The target is the UPF0102 protein DCX01_04480 from Bacteroidota.

Target sequence: MPPQRIRTSLKSYVVHPKSTNNVSQHKQQLGKEGEEIATAHLIKEKYKILARNYRSGRAEIDIVAMKDDLIIIVEVKTRETDKYGNPEESVGTGKINMLAQGAEDFMLDKDLHNNVRYDIISIIKNQYKTDVHHLIDAFWPGLY

Starting binder: MIEKFLKILKKIKKLEKRFKLFASFARNRFKELEKNIDNPDSDEYQKAEIKFEYYLEKAPETFEIIQEVKKKLKQ

Predicted starting complex, target first:
Amino acid sequence: MPPQRIRTSLKSYVVHPKSTNNVSQHKQQLGKEGEEIATAHLIKEKYKILARNYRSGRAEIDIVAMKDDLIIIVEVKTRETDKYGNPEESVGTGKINMLAQGAEDFMLDKDLHNNVRYDIISIIKNQYKTDVHHLIDAFWPGLY
Amino acid sequence: MIEKFLKILKKIKKLEKRFKLFASFARNRFKELEKNIDNPDSDEYQKAEIKFEYYLEKAPETFEIIQEVKKKLKQ
């Protein structure tokens, strides 16, 4: 059967930590700073910024850019530490599918037929450094 | 009513535009495969193959949805 409906209603209720206090505000501010840094990086590298925080349905794309006749869908990930090596440079399957749907909607809305590429910009920002790692062609949506 | 009918027609038109987009993308990736056929182990060829297969599946899925929506018009 084509559509899969997964109900996890039998999952027990888990007590939630209070992550909406200072940690949530700090994480939101760090994310906003990361997006500004990623945008500046892209402009420095001669990308044209077509959209920021593009939303369609449930999909949200951090940055849509263009270079060399490609449309680039950019996911920005920002952290304060690289203690365990490089910043996390993966995107979960659910997010990848939502980014793909958003990219398709963007292309349809703008009547664009350019090829599409998905990049990740990973940023480590703390009191000691700001490091930018641009992972070109970082992922592609699955066939599921 | 007429409003339901027009809403369904608008949905079909959007889906047909999406189908044409996927077909266009698949065609472009096939051209990339042809250009790189002498180097099938290259990253360029393998990535083009994955992208070609992705769009090659998306187009018939979209076409099937269009047919299902068209069946609702015959109600």

Every structure and outcome here is a computer model's prediction about the interface, with no lab measurement behind it.

The first mutant combines I8L and F22Y in the binder's first helix with I50N in its second. Ile8 has no steady target contact, Phe22 packs against the target's Glu104, and Ile50 grazes the target's Trp140. Predicted affinity is essentially unchanged, so the starting design remains the current lead. Tyr22's hydroxyl adds a hydrogen bond to Glu104, but the binder's Phe25 and Tyr54 lose some packing, and the effects may cancel.

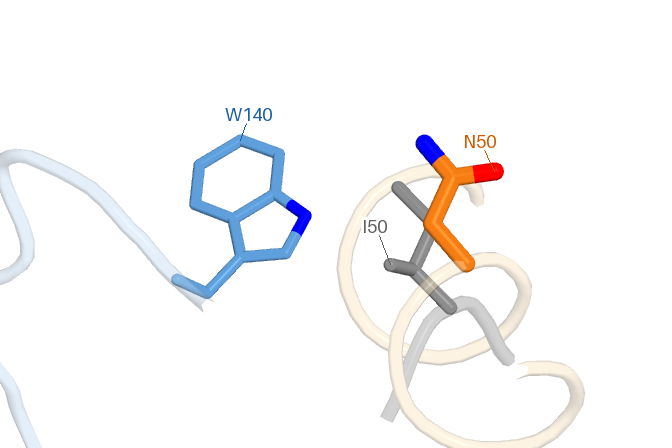
I50N beside the target's Trp140, with the old side chain gray, the new one orange and target residues blue. Only one of the repeated predictions is pictured each time, with dashes for its possible hydrogen bonds; the discussion ignores those that don't recur across predictions.

K4Y replaces a first-helix lysine that has no lasting contact with the target. The calculation has no real preference, and the lead stays. The tyrosine finds no partner either.

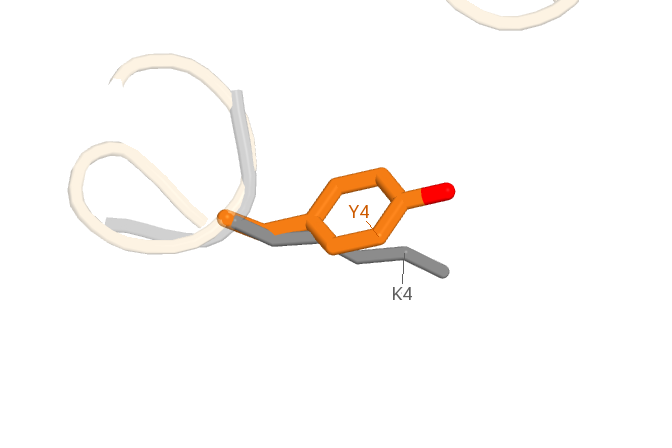
K4Y, with no target residue close enough to draw.

Next come K17F, R18H and E57W. The binder's Arg18 forms salt bridges with the target's Glu104 and Asp105 and rests on Leu108. Lys17 brushes the target's Leu108 and Asp111, and Glu57 its Leu143. By the model, this mutant is far less likely to bind, and it has no reliable pose. Histidine is shorter than arginine and mostly uncharged, so lost salt bridges are a plausible cause, though the other substitutions may contribute.

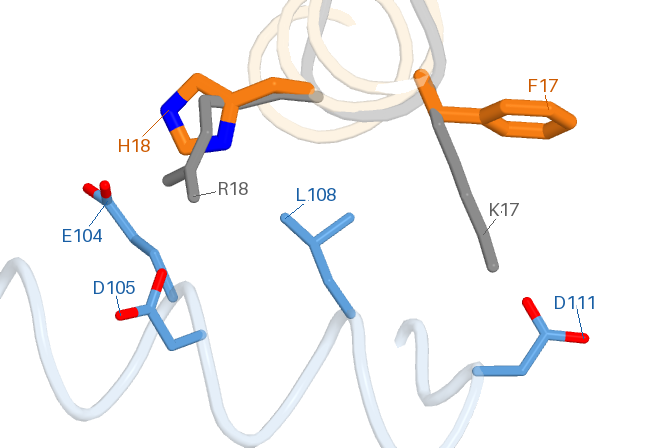
R18H and K17F laid onto the lead's pose, near the target's Glu104, Asp105, Leu108 and Asp111.

L21V, Y55H and E57D alter both helices. The binder's Leu21 sits against the target's Leu108 and His113, Tyr55 against its Trp140, and Glu57 at the edge of its Leu143. The calculation strongly disfavors the combination and cannot place it with confidence. Valine and histidine both offer less nonpolar surface than the residues they replace, which could weaken two patches at once.

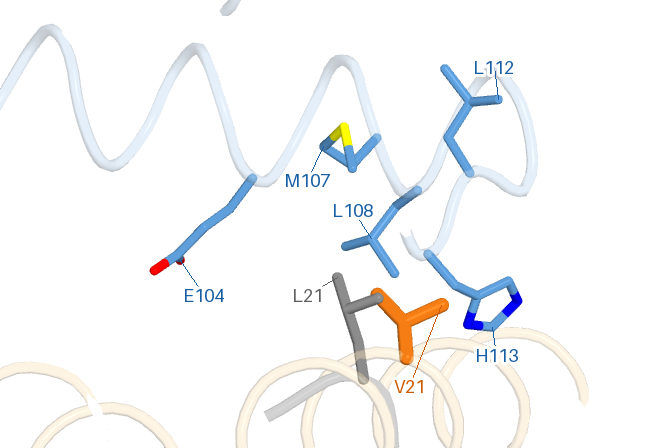
L21V among the target's Met107, Leu108 and His113.

Another mutant carries N28D, R29K and Y55F. The binder's Asn28 lightly touches the target's His113 and Asn115, Arg29 lies against that same Asn115, and Tyr55 leans on its Trp140. Predicted affinity drops sharply, and no convincing pose emerges. The substitutions look conservative, and the contacts do not reveal which one matters.

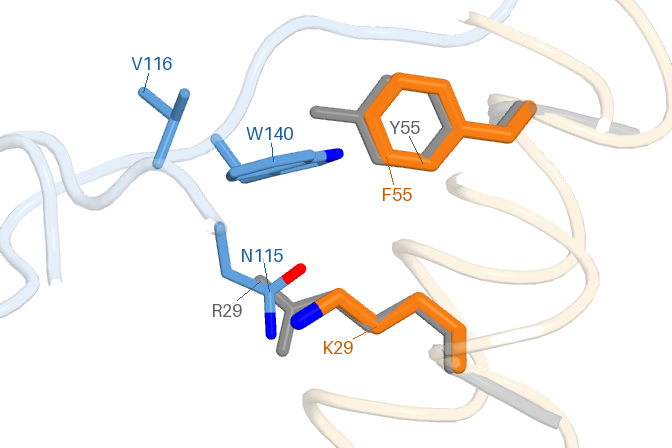
R29K and Y55F overlaid on the lead's pose, with the target's Asn115, Val116 and Trp140.

R29V, on its own, shortens the side chain lying against the target's Asn115. The mutant is about as likely to bind, by the model, and is not kept. Valine hardly reaches Asn115, while the binder's Ser24 and Asn28 gain hydrogen bonds to the target's His113. Arg29 appears dispensable, perhaps because its neighbors compensate.

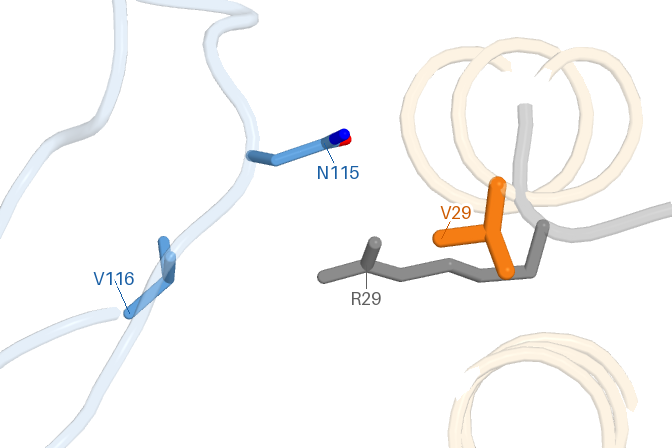
R29V beside the target's Asn115 and Val116.

K72E reverses a charge near the end of the binder's second helix, where Lys72 makes no steady target contact. Predicted affinity is lower, and the pose becomes uncertain. Direct contacts do not explain this. Making the binder less positive might matter opposite an acidic surface, but that is speculation.

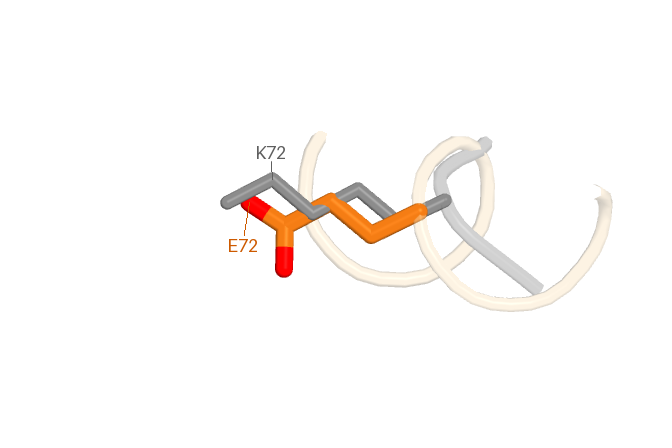
K72E placed on the lead's pose, with no target residue near enough to show.

L21Y, R29W and Y54T arrive together. The binder's Leu21 touches the target's Leu108 and His113, and Arg29 its Asn115. Tyr54, in the second helix, hydrogen-bonds to the target's Glu104 and covers the loop from Trp140 to Leu143. The model finds binding much less likely and settles on no trustworthy pose. Threonine cannot span what Tyr54 does, and the new aromatic rings may also crowd the interface.

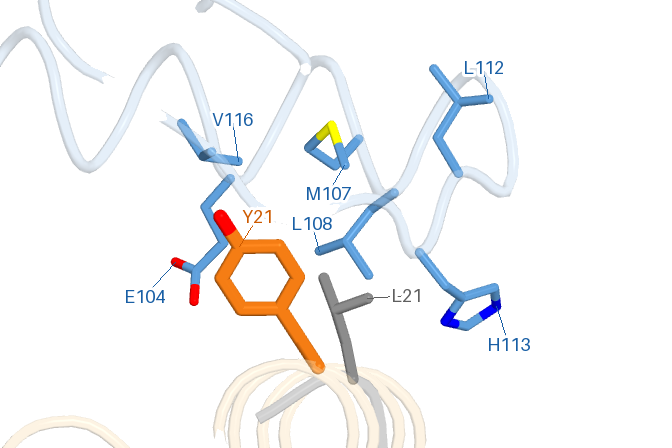
L21Y facing the target's Met107, Leu108 and His113.

K17E, R18Q and S24D all make the first helix more negative. The binder's Arg18 pairs with the target's Glu104 and Asp105, Lys17 skims its Leu108 and Asp111, and Ser24 skims its His113. This set is heavily disfavored by the calculation, with no dependable pose. Removing salt bridges while adding acids opposite an acidic helix probably turns attraction into repulsion.

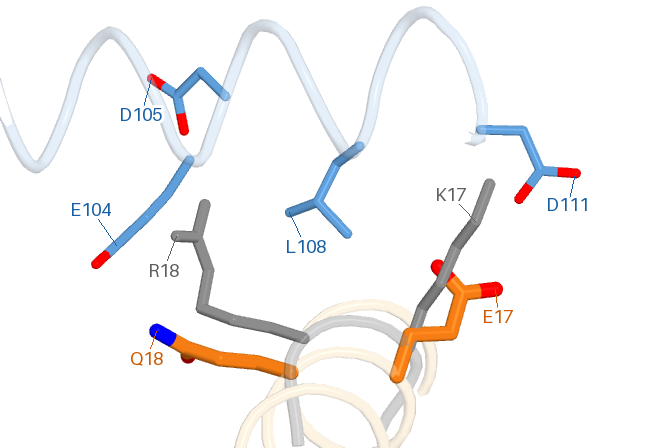
R18Q and K17E set on the lead's pose, opposite the target's Glu104, Asp105, Leu108 and Asp111.

The following mutant has F22N, K51R and Y54N. The binder's Phe22 and Tyr54 both meet the target's Glu104, and Tyr54 also covers the Trp140 loop. Lys51 makes a salt bridge to the target's Asp137 and lies along Trp140. Predicted affinity is far lower, and the model cannot dock the mutant confidently. Arginine keeps the charge, so trading two rings for small polar groups is the likelier culprit.

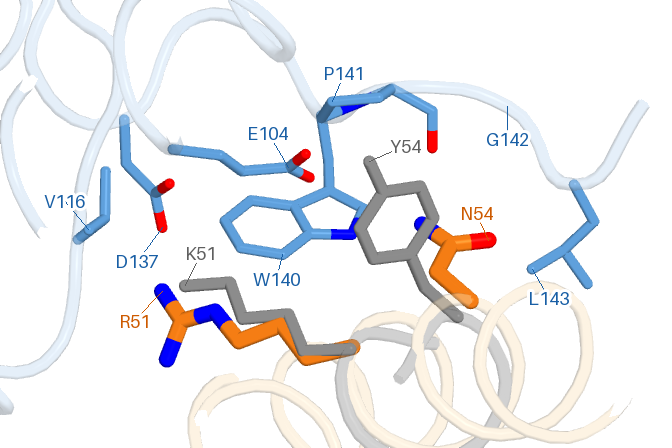
K51R and Y54N superposed on the lead's pose, near the target's Glu104, Asp137, Trp140 and Pro141.

F25R comes with E53R and K58H. The binder's Phe25 nestles against the target's Met107 and His113, while Glu53 and Lys58 only brush its Leu143 and Glu104, respectively. Binding becomes far less likely in the model, which offers no firm pose. Burying a charge against methionine would be costly, although F25R is not tested alone.

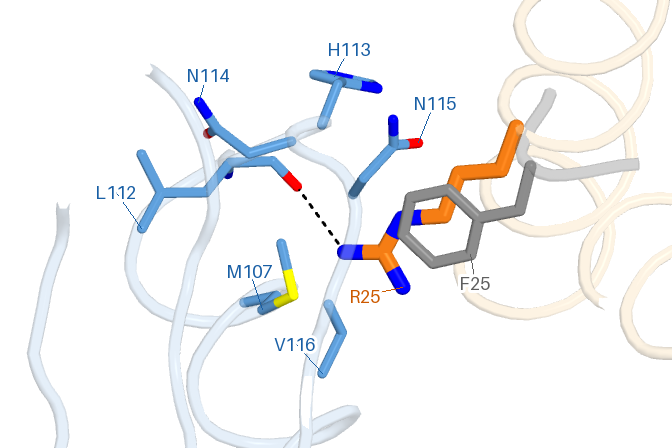
F25R near the target's Met107, His113 and Val116.

F22I, S24N and E32A all fall in the first helix. The binder's Phe22 rests on the target's Glu104, and Ser24 and Glu32 have glancing contacts with its His113 and Asn115, respectively. The calculation disfavors the mutant and leaves its pose unresolved. Isoleucine may be a poor stand-in for a flat ring, but any of the three could be responsible.

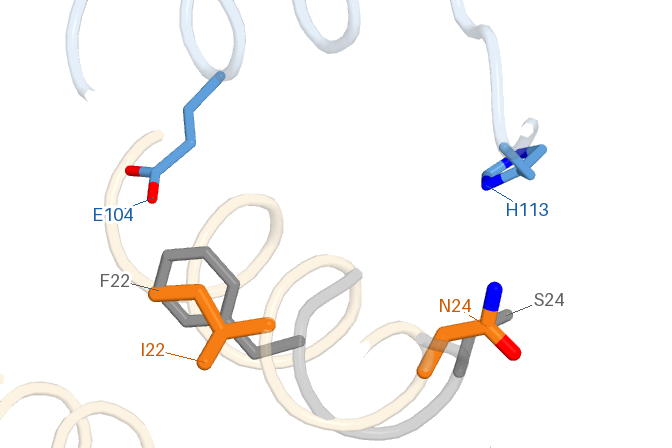
F22I and S24N with the target's Glu104 and His113.

I8L and F22Y return, now with D43Y in the second helix. Of the original residues, only Phe22 has a steady contact, with the target's Glu104. Predicted affinity is higher, and this mutant becomes the current lead. Tyr22 again hydrogen-bonds to Glu104, and Tyr43 reaches the target's Trp140. Since I8L and F22Y made no net difference alongside I50N, the gain may come from adding Tyr43, keeping Ile50, or both.

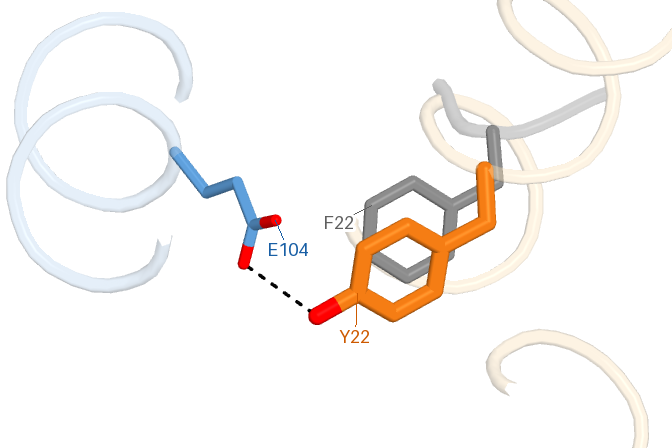
F22Y next to the target's Glu104.

On this new background come K4Y, N28K and E57K. The binder's Asn28 now hydrogen-bonds to the target's Asn115, while Lys4 and Glu57 have no stable partners. The calculation strongly favors the mutant, and all three substitutions pass into the current lead. Lys28 hydrogen-bonds to the backbone of the target's His113, and the binder's Tyr54 regains its bond to Glu104. Tyr4 and Lys57 make no steady contact. Lysine's reach and the added positive charge could both help, but neither is isolated.

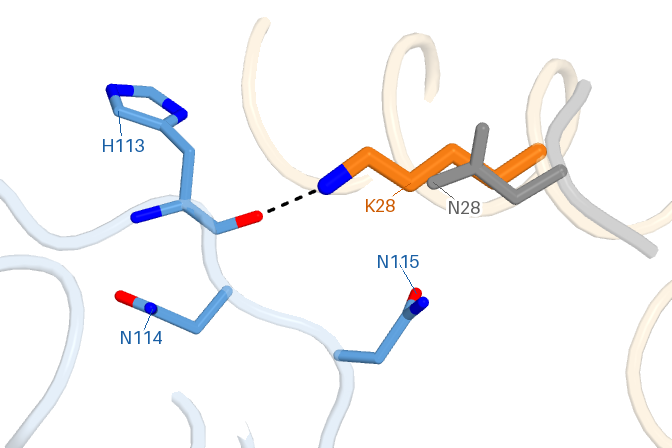
N28K beside the target's His113, Asn114 and Asn115.

Y54V removes the binder ring that hydrogen-bonds to the target's Glu104 and packs on its Pro141 and Gly142. By the model, the mutant is less likely to bind, so Tyr54 stays. Valine touches Gly142 and Leu143 but loses the hydrogen bond, and a new salt bridge from the binder's Lys58 to Glu104 evidently does not make up for it. Together with the threonine and asparagine mutants, this suggests the position needs tyrosine's length and ring.

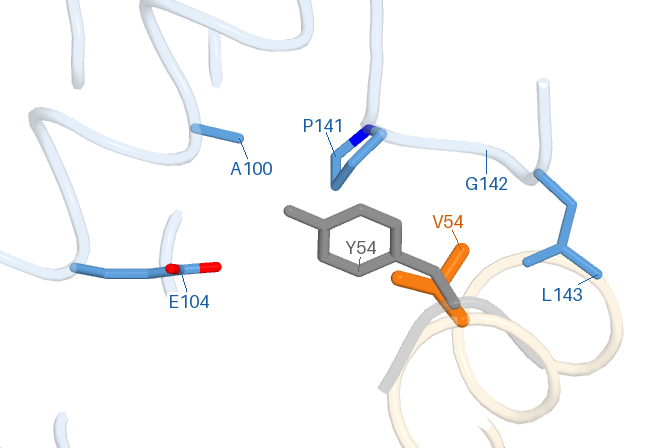
Y54V among the target's Glu104, Pro141, Gly142 and Leu143.

L21M, K28Q and R29Q are tried together. The binder's Leu21 packs against the target's Glu104 and Leu108, Lys28 bonds to its His113 backbone, and Arg29 to its Asn115. Predicted affinity holds about level, and the lead is unchanged. Met21 keeps the packing and Gln28 keeps the backbone bond, while Gln29 loses contact. Position 28 therefore seems to need a long hydrogen-bond donor more than a charge.

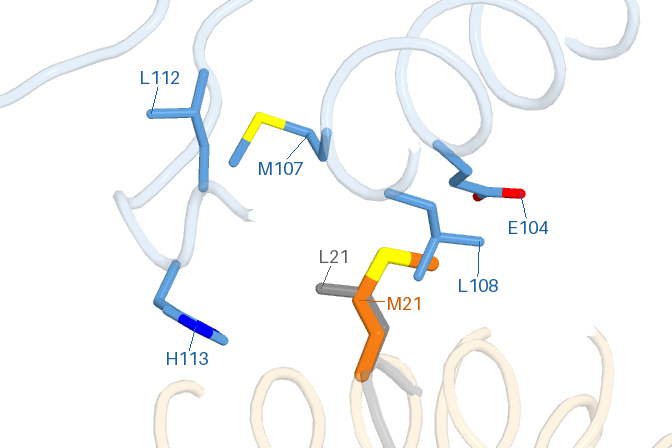
L21M against the target's Glu104, Met107 and Leu108.

L21Q changes only the binder leucine that packs against the target's Glu104 and Leu108. Predicted affinity falls steeply, and Leu21 is retained. Glutamine still touches Leu108 and adds a hydrogen bond to the backbone of the target's Leu112, but the binder's Arg18, Phe25 and Tyr43 all lose contacts. With similarly sized methionine tolerated, the likely problem is a polar amide in a greasy site.

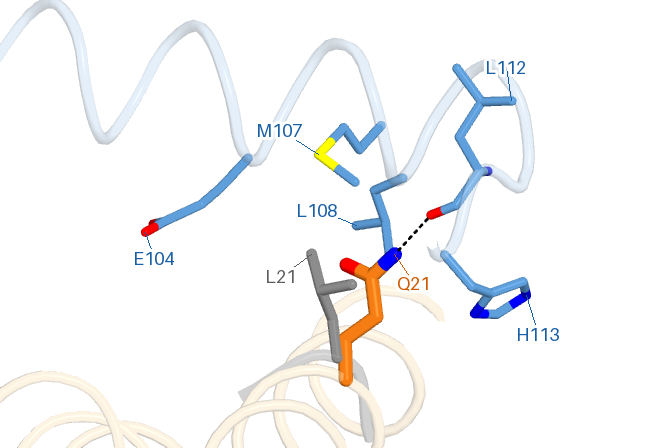
L21Q near the target's Met107, Leu108 and Leu112.

F25L trims the binder side chain sitting on the target's Met107 and Val116. The model rates this mutant more likely to bind, making it the current lead. Leu25 packs against Met107 and the target's His113. The binder's Leu21 now reaches Met107 too, and Ser24 hydrogen-bonds to His113, although Arg18 loses its bridge to Glu104. A smaller nonpolar residue may let the helix seat more snugly.

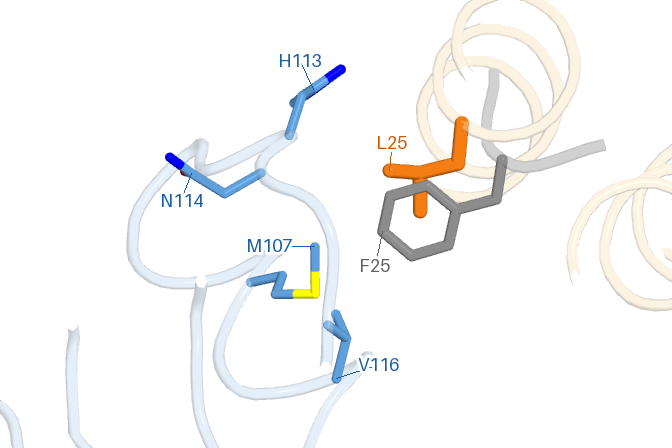
F25L with the target's Met107, His113 and Val116.

K51Y replaces a binder lysine that now hydrogen-bonds to the target's Asn115 and Val116 backbone and lies along its Trp140. The calculation is indifferent, so Lys51 remains. Tyrosine packs against the target's Tyr118, Trp140 and Pro141, but the binder's Tyr54 and Tyr55 lose their hold on Trp140. It looks like an even trade.

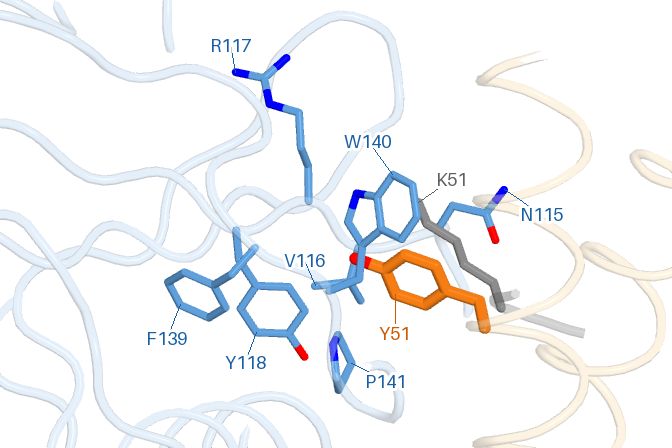
K51Y among the target's Val116, Tyr118, Trp140 and Pro141.

The best design overall is the F25L mutant, which also carries K4Y, I8L, F22Y, N28K, D43Y and E57K. Its interface is modelled with confidence, and its predicted affinity is far above the starting design's.

Final binder: MIEYFLKLLKKIKKLEKRFKLYASLARKRFKELEKNIDNPDSYEYQKAEIKFEYYLKKAPETFEIIQEVKKKLKQ

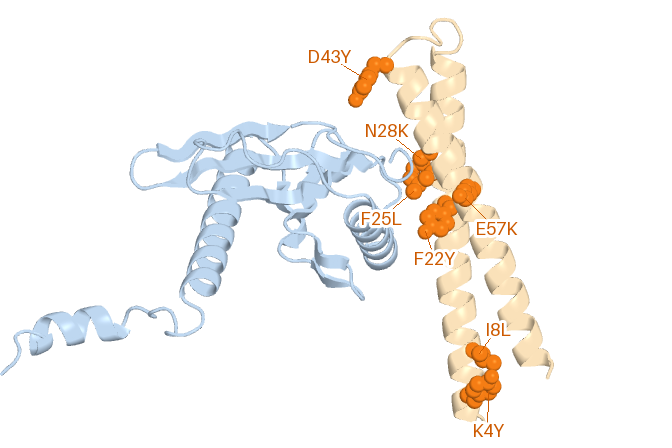
The final complex, with the target pale blue, the binder pale orange and side chains that differ from the start as orange spheres.

Against this target, the predictions favor a nonpolar core with well-placed polar groups around it. On the first helix, binder positions 21 and 25 cover the target's Met107, Leu108 and His113. Leucine suits both, and methionine seems acceptable at 21. The favored design meets the target's Asp105 and Glu104 with Arg18 and Tyr22, and its His113 with Ser24 and a long hydrogen-bond donor at 28. Position 29 is more forgiving.

On the second helix, the predictions favor tyrosine at 54, linking the target's Glu104 to its Trp140 and Pro141. The binder's Ile50, Lys51 and Tyr55 also gather around Trp140, with tyrosine an even swap at 51, while Tyr43 and Lys47 engage the target's Asp137. The clearest things to avoid are a polar residue at 21 and a small one at 54. With less certainty, since the evidence comes mostly from combined substitutions, the calculations also discourage losing Arg18 or the ring at 22, putting a charge at 25, and making the binder more negative.